# Worked steps in a predicted interface: a two-helix binder against a DUF3846 domain

The target is a DUF3846 domain-containing protein, a member of a family named for a domain of unknown function. The structures and binding effects below are all inferred by computation; none has been measured.

Target sequence: MIHLFISDTGQAHFVATHDETLSALQTMVDGLIEYHPCVNALQGLDCWVNEEAGFRPEFFTNYVASYETNLPLRGSAVFSRSNEQGETIGLTDDDIKTITDLMDVSEGLAAPEYQKYLHNNRADKPDLSWIREFHDRRKEEYREANVLR

The binder is a 63-residue miniprotein with two helices that face the target.

Starting binder sequence: MERTEEEERIDRELLAKLAEVKEAYKKIVEEGASPEAMEEKRRLVFEATKISDELEMRLRARR

Predicted structure:
Amino acid sequence: MIHLFISDTGQAHFVATHDETLSALQTMVDGLIEYHPCVNALQGLDCWVNEEAGFRPEFFTNYVASYETNLPLRGSAVFSRSNEQGETIGLTDDDIKTITDLMDVSEGLAAPEYQKYLHNNRADKPDLSWIREFHDRRKEEYREANVLR
Amino acid sequence: MERTEEEERIDRELLAKLAEVKEAYKKIVEEGASPEAMEEKRRLVFEATKISDELEMRLRARR
Repeated sequence: MIHLFISDTGQAHFVATHDETLSALQTMVDGLIEYHPCVNALQGLDCWVNEEAGFRPEFFTNYVASYETNLPLRGSAVFSRSNEQGETIGLTDDDIKTITDLMDVSEGLAAPEYQKYLHNNRADKPDLSWIREFHDRRKEEYREANVLR
Repeated sequence: MERTEEEERIDRELLAKLAEVKEAYKKIVEEGASPEAMEEKRRLVFEATKISDELEMRLRARR
């Protein structure tokens, strides 16, 4: 299934997942997840953020997530779709088209895992390590900015 | 751009206050899911968010 990952630095990526949806969402937001419904341009989608983002000073305001939910949300955000049973099913083809029309997320600018998924449609399970590295880098950058004195 | 000693002191005080709010949050989480505990958890998250927003604003002003 495909999700939209938007970092708190404004970079948008389509991310493929196969199994363990909860673990994948937690990796993408770097912690336990909190649900918010999208009510604006992405109406009908789920927005997942870190439920303890207020305690993460290295997180920035996520302007897309904040606009879509009308809440002051921080950190990375994941946008996806659920069925009527509340199970995450990923973005539909129509959802992907809507998103690419709104954000200029071209296929050439998609996340490395999304590009790998498109080229190798029967290929390996998606790897979220680049998102973990992004979050680790943000923590290190914050520590350096506050220690270099 | 490097911080002055005063800027560094302010940032340390904000981080210390954030740590205090985080400890209070951990204790409320341990107390369970009563309506009062849930409301206090939301209040503590909101307070932490204000401190983190100020730290973000100060960091952006130096960069």

The site on the target mixes greasy and charged surface. F55 sits at its centre, beside G54 and P57, with F60 and Y142 further along. Around them lie acidic residues (E34, E51, E52) and basic ones (R74, R149). In the starting model, the binder's helix 1 lays L18, V21, K22 and Y25 against target F55. Helix 2 adds V45 and A48 at the same phenylalanine, S52 at G54, D53 and E56 at R74, and L59 at F60 and Y142. Near the binder's start, R3 reaches N146 and E8 pairs with R149.

Each step below puts a swap to the parent, meaning the best design so far. Try to answer before reading the result.

## Step 1: L15→I

Could L15→I boost the avidity of the binder for the target?

Result: No, it is predicted to reduce binding, and by a lot. L15 is on helix 1, where it only grazes target P57, Y142 and N146. With isoleucine, the model no longer places the binder reliably. Both side chains are greasy and equal in size, so these light contacts do not explain so large a fall. The parent stays.

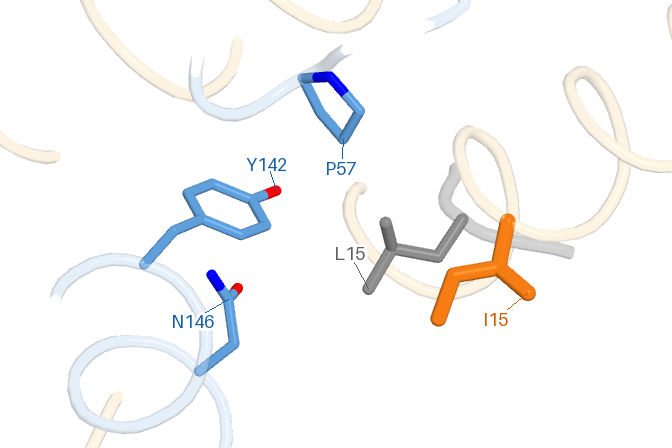
Close-up of L15→I laid onto the earlier design's pose, near target P57, Y142 and N146, with the old side chain gray, the new one orange and the target's residues blue. These views use one predicted model apiece and draw its polar contacts as dashes; only those that persist from model to model count as bonds in the text.

## Step 2: E8→D/L15→I/S52→I

So if I introduce E8→D/L15→I/S52→I, does binding go down?

Result: Yes, it is predicted to drop sharply. In the parent, E8 on helix 1 forms a salt bridge with target R149, and the side chain of S52 on helix 2 hydrogen-bonds to the backbone of G54. No dependable placement survives the three swaps. L15→I alone already gave a large predicted loss, so the other two cannot be judged here, though isoleucine at 52 cannot replace serine's side-chain hydrogen bond. The parent stays.

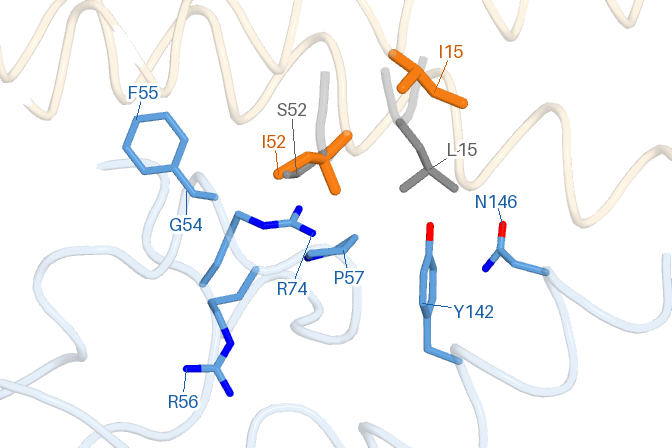
Close-up of S52→I and L15→I, with target G54, F55, R56, P57, R74, Y142 and N146.

## Step 3: V45→K

Is the V45→K variant going to bind the target worse?

Result: No, better, and the predicted gain is large. V45 on helix 2 packs against target F55. Lysine keeps that packing and adds a salt bridge with E34 and a hydrogen bond to the backbone of E51. L15 also now packs on P57. The likely reason is charge: a positive side chain suits an acidic patch that valine could not use. The swap is carried forward, and K45 belongs to the new parent.

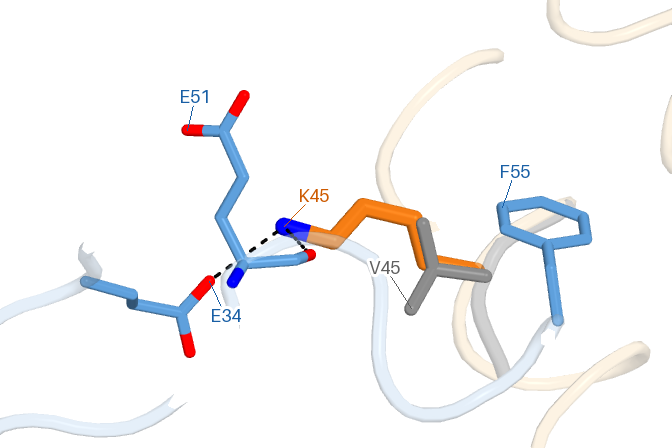
Close-up of V45→K, with target E34, E51 and F55.

## Step 4: L18→Y/Y25→F/E56→N

Does the L18→Y/Y25→F/E56→N variant represent an improvement in binding to the target?

Result: No, a large regression is predicted. On helix 1, L18 packs on target F55 and P57, and Y25 on F55. On helix 2, E56 packs on F60 and T61, hydrogen-bonds to T61 and forms a salt bridge with R74. The variant gives no trustworthy arrangement to compare. Asparagine has no charge to offer R74, which may contribute, but the three swaps are not separated. The parent stays.

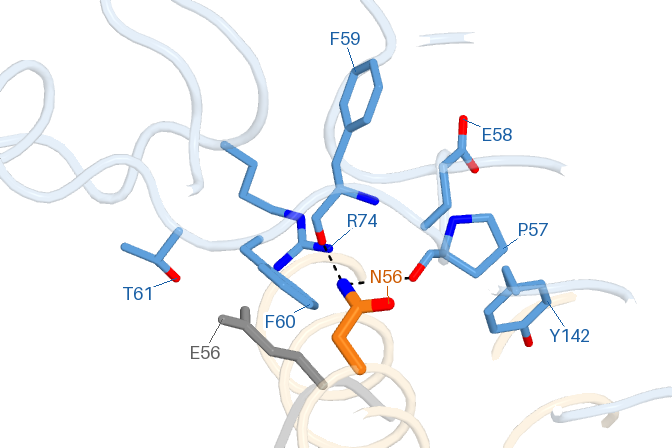
Close-up of E56→N, with target P57, E58, F59, F60, T61, R74 and Y142.

## Step 5: K22→Y/K45→R/E56→D

Thinking about K22→Y/K45→R/E56→D for the binder. Worth it?

Result: Probably not; binding is predicted to fall steeply. K22 on helix 1 packs on target F55. On helix 2, K45 pairs with E34 and E56 with R74. Two of the swaps keep their charge and the third brings an aromatic ring towards F55, yet the modelled pose becomes unreliable. Matching charge is apparently not enough here, and the contacts do not show which swap does the harm. The parent stays.

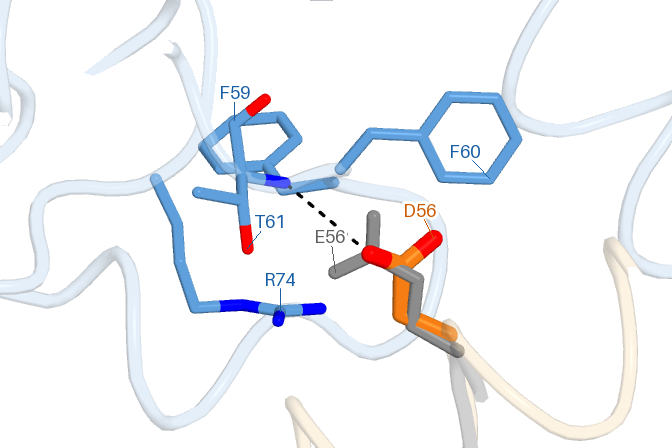
Close-up of E56→D, with target F59, F60, T61 and R74.

## Step 6: T49→Y/S52→E/L55→D

Could T49→Y/S52→E/L55→D boost the avidity of the binder for the target?

Result: No, binding is expected to weaken, again by a wide margin. All three positions are on helix 2. T49 lightly touches target G54 and R74, S52 hydrogen-bonds to the backbone of G54, and L55 brushes P57 and Y142. The variant's position on the target cannot be modelled with confidence. Aspartate at 55 puts a charge where a greasy side chain sat, a possible cost, but no swap is tested alone. The parent stays.

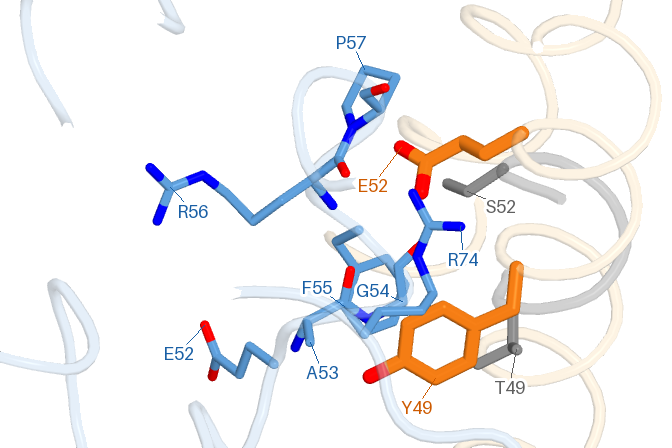
Close-up of S52→E and T49→Y laid onto the earlier design's pose, with target E52, A53, G54, F55, R56, P57 and R74.

## Step 7: L18→R/Y25→V/L44→I

So if I introduce L18→R/Y25→V/L44→I, does binding go down?

Result: Yes, a large drop is predicted. L18 and Y25 on helix 1 both pack on target F55, and L18 also covers P57; L44 on helix 2 scarcely reaches F55. After the swaps, the model finds no convincing fit. Arginine places a charge in the greasy contact made by L18, which plausibly hurts, though the other two swaps may share the blame. The parent stays.

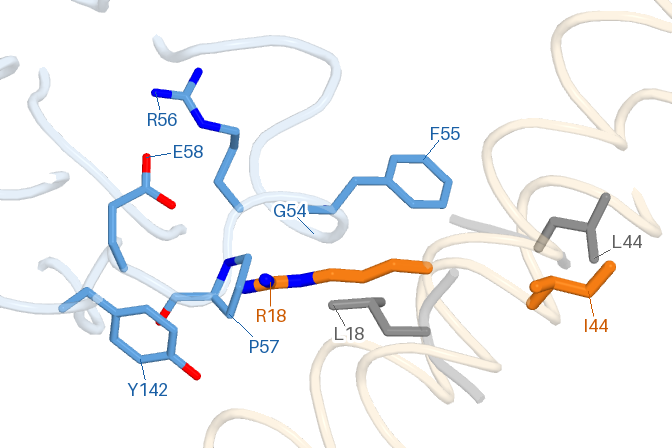
Close-up of L18→R and L44→I laid onto the earlier design's pose, with target G54, F55, R56, P57, E58 and Y142.

## Step 8: L15→R

Is the L15→R variant going to bind the target worse?

Result: Yes, much worse, by prediction. In the current parent, L15 packs on target P57. Arginine gives that up and turns to N146, packing on it and forming a hydrogen bond. The new polar contact does not make up for the change, perhaps because a charged side chain suits the neighbourhood of P57 poorly. The parent stays.

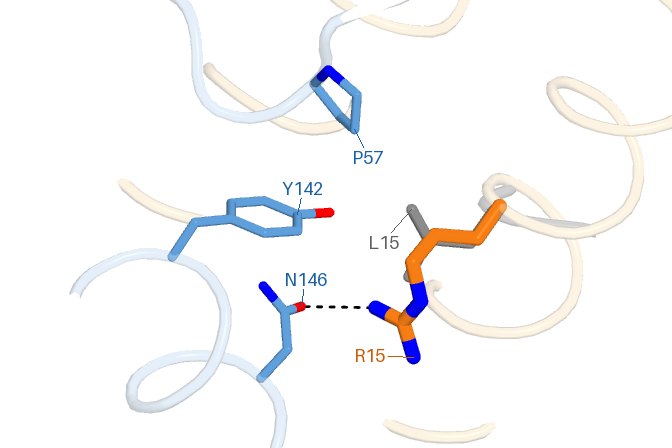
Close-up of L15→R, with target P57, Y142 and N146.

## Step 9: E56→S

Does the E56→S variant represent an improvement in binding to the target?

Result: No, a large regression is predicted. E56 on helix 2 packs on target F60 and T61, hydrogen-bonds to T61 and forms a salt bridge with R74. Serine instead hydrogen-bonds to R74 and to the backbone of P57 and F59. Nearby, L55 gains packing on P57 and L59 on A145, while L15, K45 and A48 lose contacts. The lost negative charge opposite R74 is a likely reason. The parent stays.

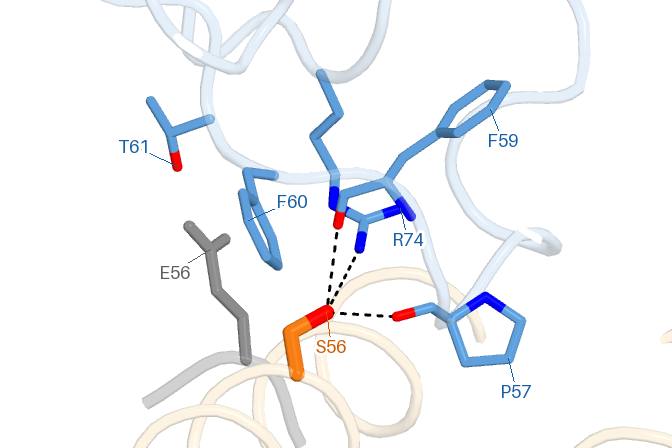
Close-up of E56→S, with target P57, F59, F60, T61 and R74.

## Step 10: V21→K/K22→Q/K26→R

Thinking about V21→K/K22→Q/K26→R for the binder. Worth it?

Result: Probably, yes. A clear gain in binding is predicted. All three sit on helix 1. V21 hardly meets target F55, whereas K21 packs on it. Q22 keeps K22's packing on F55 and adds a hydrogen bond to E52. K26 has no steady contact, but R26 forms a salt bridge with E52. Y25 also gains a hydrogen bond to E51, against small packing losses at A48 and E56. Better use of the acidic E52 is a likely reason, though the swaps are not tested apart. All three are carried forward into the new parent.

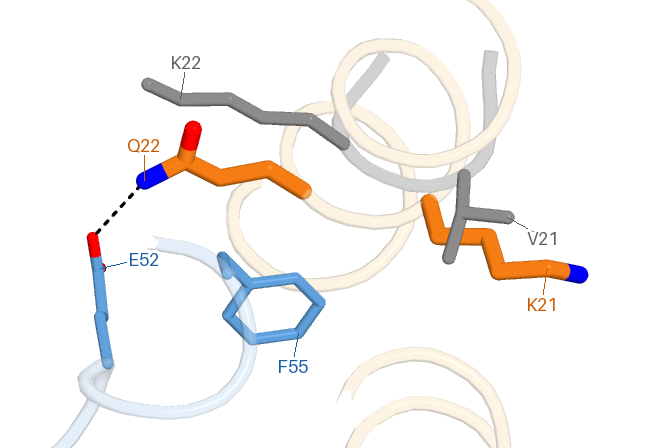
Close-up of K22→Q and V21→K, with target E52 and F55.

## Step 11: L18→K/K21→E/A48→R

Could L18→K/K21→E/A48→R boost the avidity of the binder for the target?

Result: No, the model expects binding to fall heavily. L18 and K21 on helix 1 and A48 on helix 2 all pack on target F55, and L18 also on P57. The variant yields no pose worth trusting. Three charged side chains now crowd around a greasy phenylalanine, a plausible problem, but their separate effects stay unknown. The parent stays.

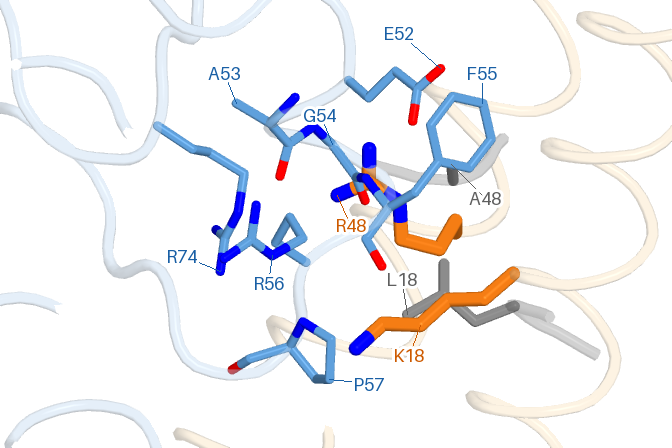
Close-up of L18→K and A48→R laid onto the earlier design's pose, with target E52, A53, G54, F55, R56, P57 and R74.

## Step 12: A48→L

So if I introduce A48→L, does binding go down?

Result: Yes, it is predicted to drop a long way. A48 on helix 2 packs on target F55. Leucine is also greasy, yet the model loses its confident placement. Size is the likely difference: a larger side chain may not fit between this helix and the target. The parent stays.

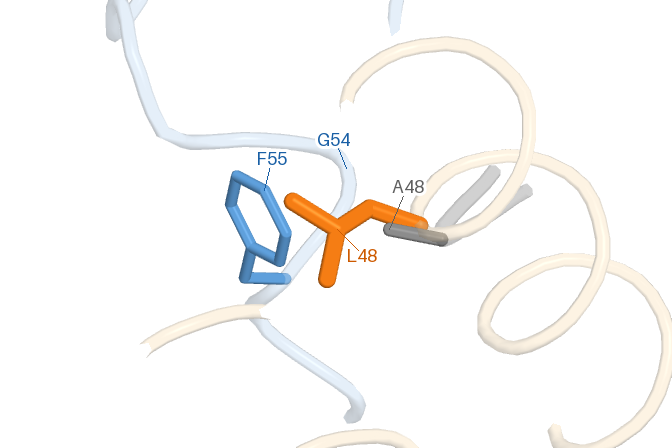
Close-up of A48→L laid onto the earlier design's pose, with target G54 and F55.

## Step 13: D53→F

Is the D53→F variant going to bind the target worse?

Result: No, better, by a clear predicted margin. D53 on helix 2 forms a salt bridge with target R74. F53 loses it and merely skims T61 and R74. Elsewhere, A48 packs on G54 and T49 on P72. These modest gains do not fully explain why giving up a salt bridge should help. The swap is carried forward, and F53 joins the parent.

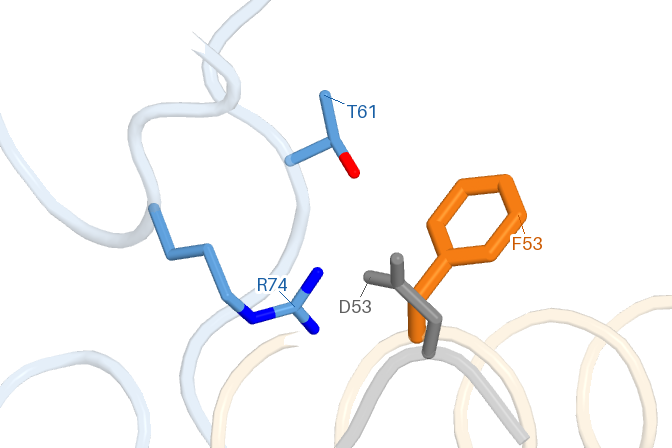
Close-up of D53→F, with target T61 and R74.

## Step 14: S52→F

Does the S52→F variant represent an improvement in binding to the target?

Result: No, a large regression is predicted. The side chain of S52 on helix 2 hydrogen-bonds to the backbone of target G54, while its own backbone hydrogen-bonds to R74, which it also packs against. With phenylalanine, no settled pose emerges. The ring is bulky and cannot make serine's side-chain hydrogen bond, a likely reason for the loss. The parent stays.

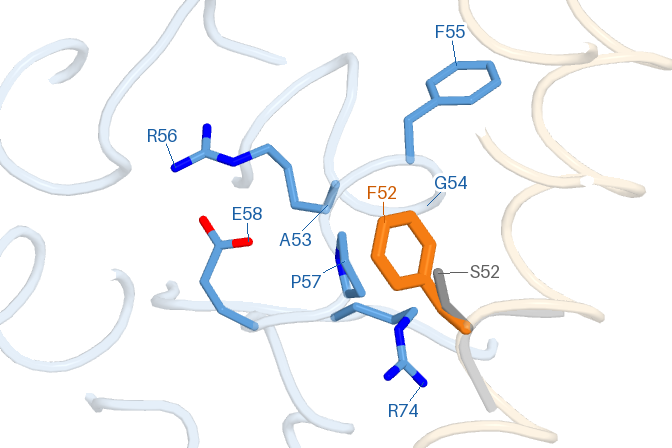
Close-up of S52→F laid onto the earlier design's pose, with target A53, G54, F55, R56, P57, E58 and R74.

## Step 15: E5→D/L18→K/R26→L

Thinking about E5→D/L18→K/R26→L for the binder. Worth it?

Result: Probably not; binding is predicted to fall far. All three are on helix 1. E5 barely meets target R149, L18 packs on F55 and P57, and R26 holds a salt bridge with E52. The swapped binder has no reliable modelled position. Leucine at 26 cannot pair with E52, and lysine at 18 brings charge to a greasy contact; either could matter, and neither is isolated. The parent stays.

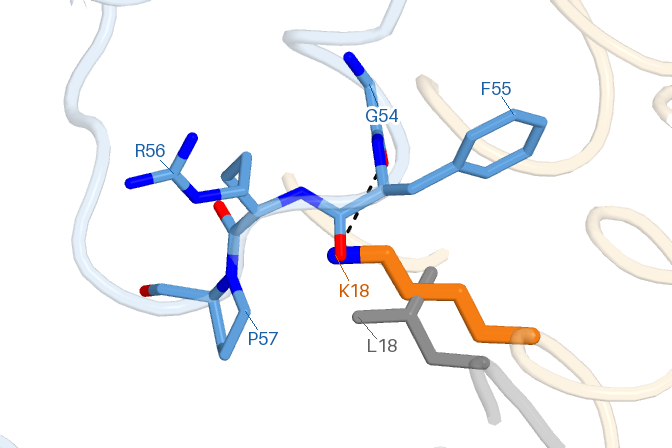
Close-up of L18→K, with target G54, F55, R56 and P57.

## Step 16: L15→V/L59→F/R63→F

Could L15→V/L59→F/R63→F boost the avidity of the binder for the target?

Result: No, binding is predicted to stay about level. V15 on helix 1 touches target P57 and Y142 more lightly than L15 did. F59 on helix 2 still packs on F60 but trades Y142 for A145. Position 63, in the end loop, has no steady contact either way, and R3 gains a hydrogen bond to the backbone of A145. Greasy side chains replace greasy ones at 15 and 59, which may be why little changes. The parent stays.

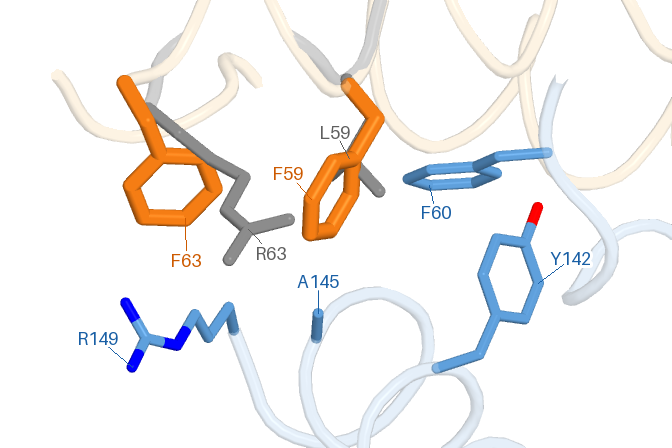
Close-up of L59→F and R63→F, with target F60, Y142, A145 and R149.

## Step 17: M1→G/M38→E/A48→G

So if I introduce M1→G/M38→E/A48→G, does binding go down?

Result: No, it is predicted to go up, by a clear amount. Positions 1, in the opening loop, and 38, on helix 2, have no steady target contact before or after. G48 only lightly touches target G54 and F55, where A48 packed, but the backbone of nearby T49 now hydrogen-bonds with that of G54. Glycine's small size may allow this, though the three swaps are not separated. All are carried forward.

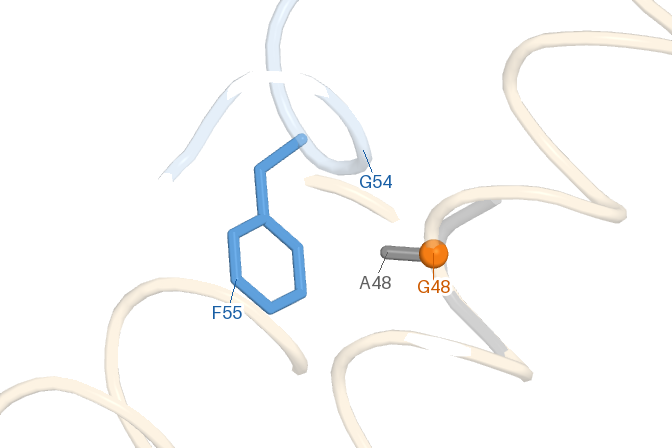
Close-up of A48→G, with target G54 and F55.

## The final design

The last parent is the best design overall, and its predicted binding is far better than the start's. It combines V45→K, V21→K/K22→Q/K26→R, D53→F and M1→G/M38→E/A48→G.

Final binder sequence: GERTEEEERIDRELLAKLAEKQEAYRKIVEEGASPEAEEEKRRLKFEGTKISFELEMRLRARR

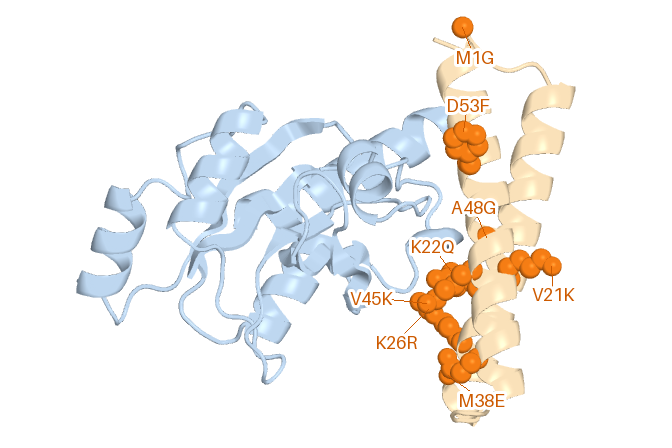
The whole final complex, with the target pale blue, the binder pale orange and the side chains that differ from the start as orange spheres.

## What this target wants from a binder

The predictions favor a greasy core edged with matched charges. L18 is best kept greasy against target F55 and P57: tyrosine, arginine and lysine there all came with large predicted losses, though always alongside other swaps. Position 15 also seems to favor leucine. Arginine and isoleucine each bring a large predicted loss there alone, while valine is tolerated in company, so greasiness is not the whole rule.

Around that core, positive side chains suit the acidic patch. K45 pairs with E34, the largest predicted gain from a single swap, and R26 pairs with E52, perhaps helped by Q22. On the other side, E56 is best kept for R74 and T61; serine alone carries a large predicted cost, and even aspartate appears in a losing set. A salt bridge is not always worth keeping, however, since D53 gives way to phenylalanine with a predicted gain.

Where helix 2 passes G54, small is favored. Position 48 accepts alanine or glycine but not leucine, and serine is the safest choice at 52. The predictions advise against bulk at either place, and against charge at positions 15 and 18, though lysines at 21 and 45 can still pack on F55.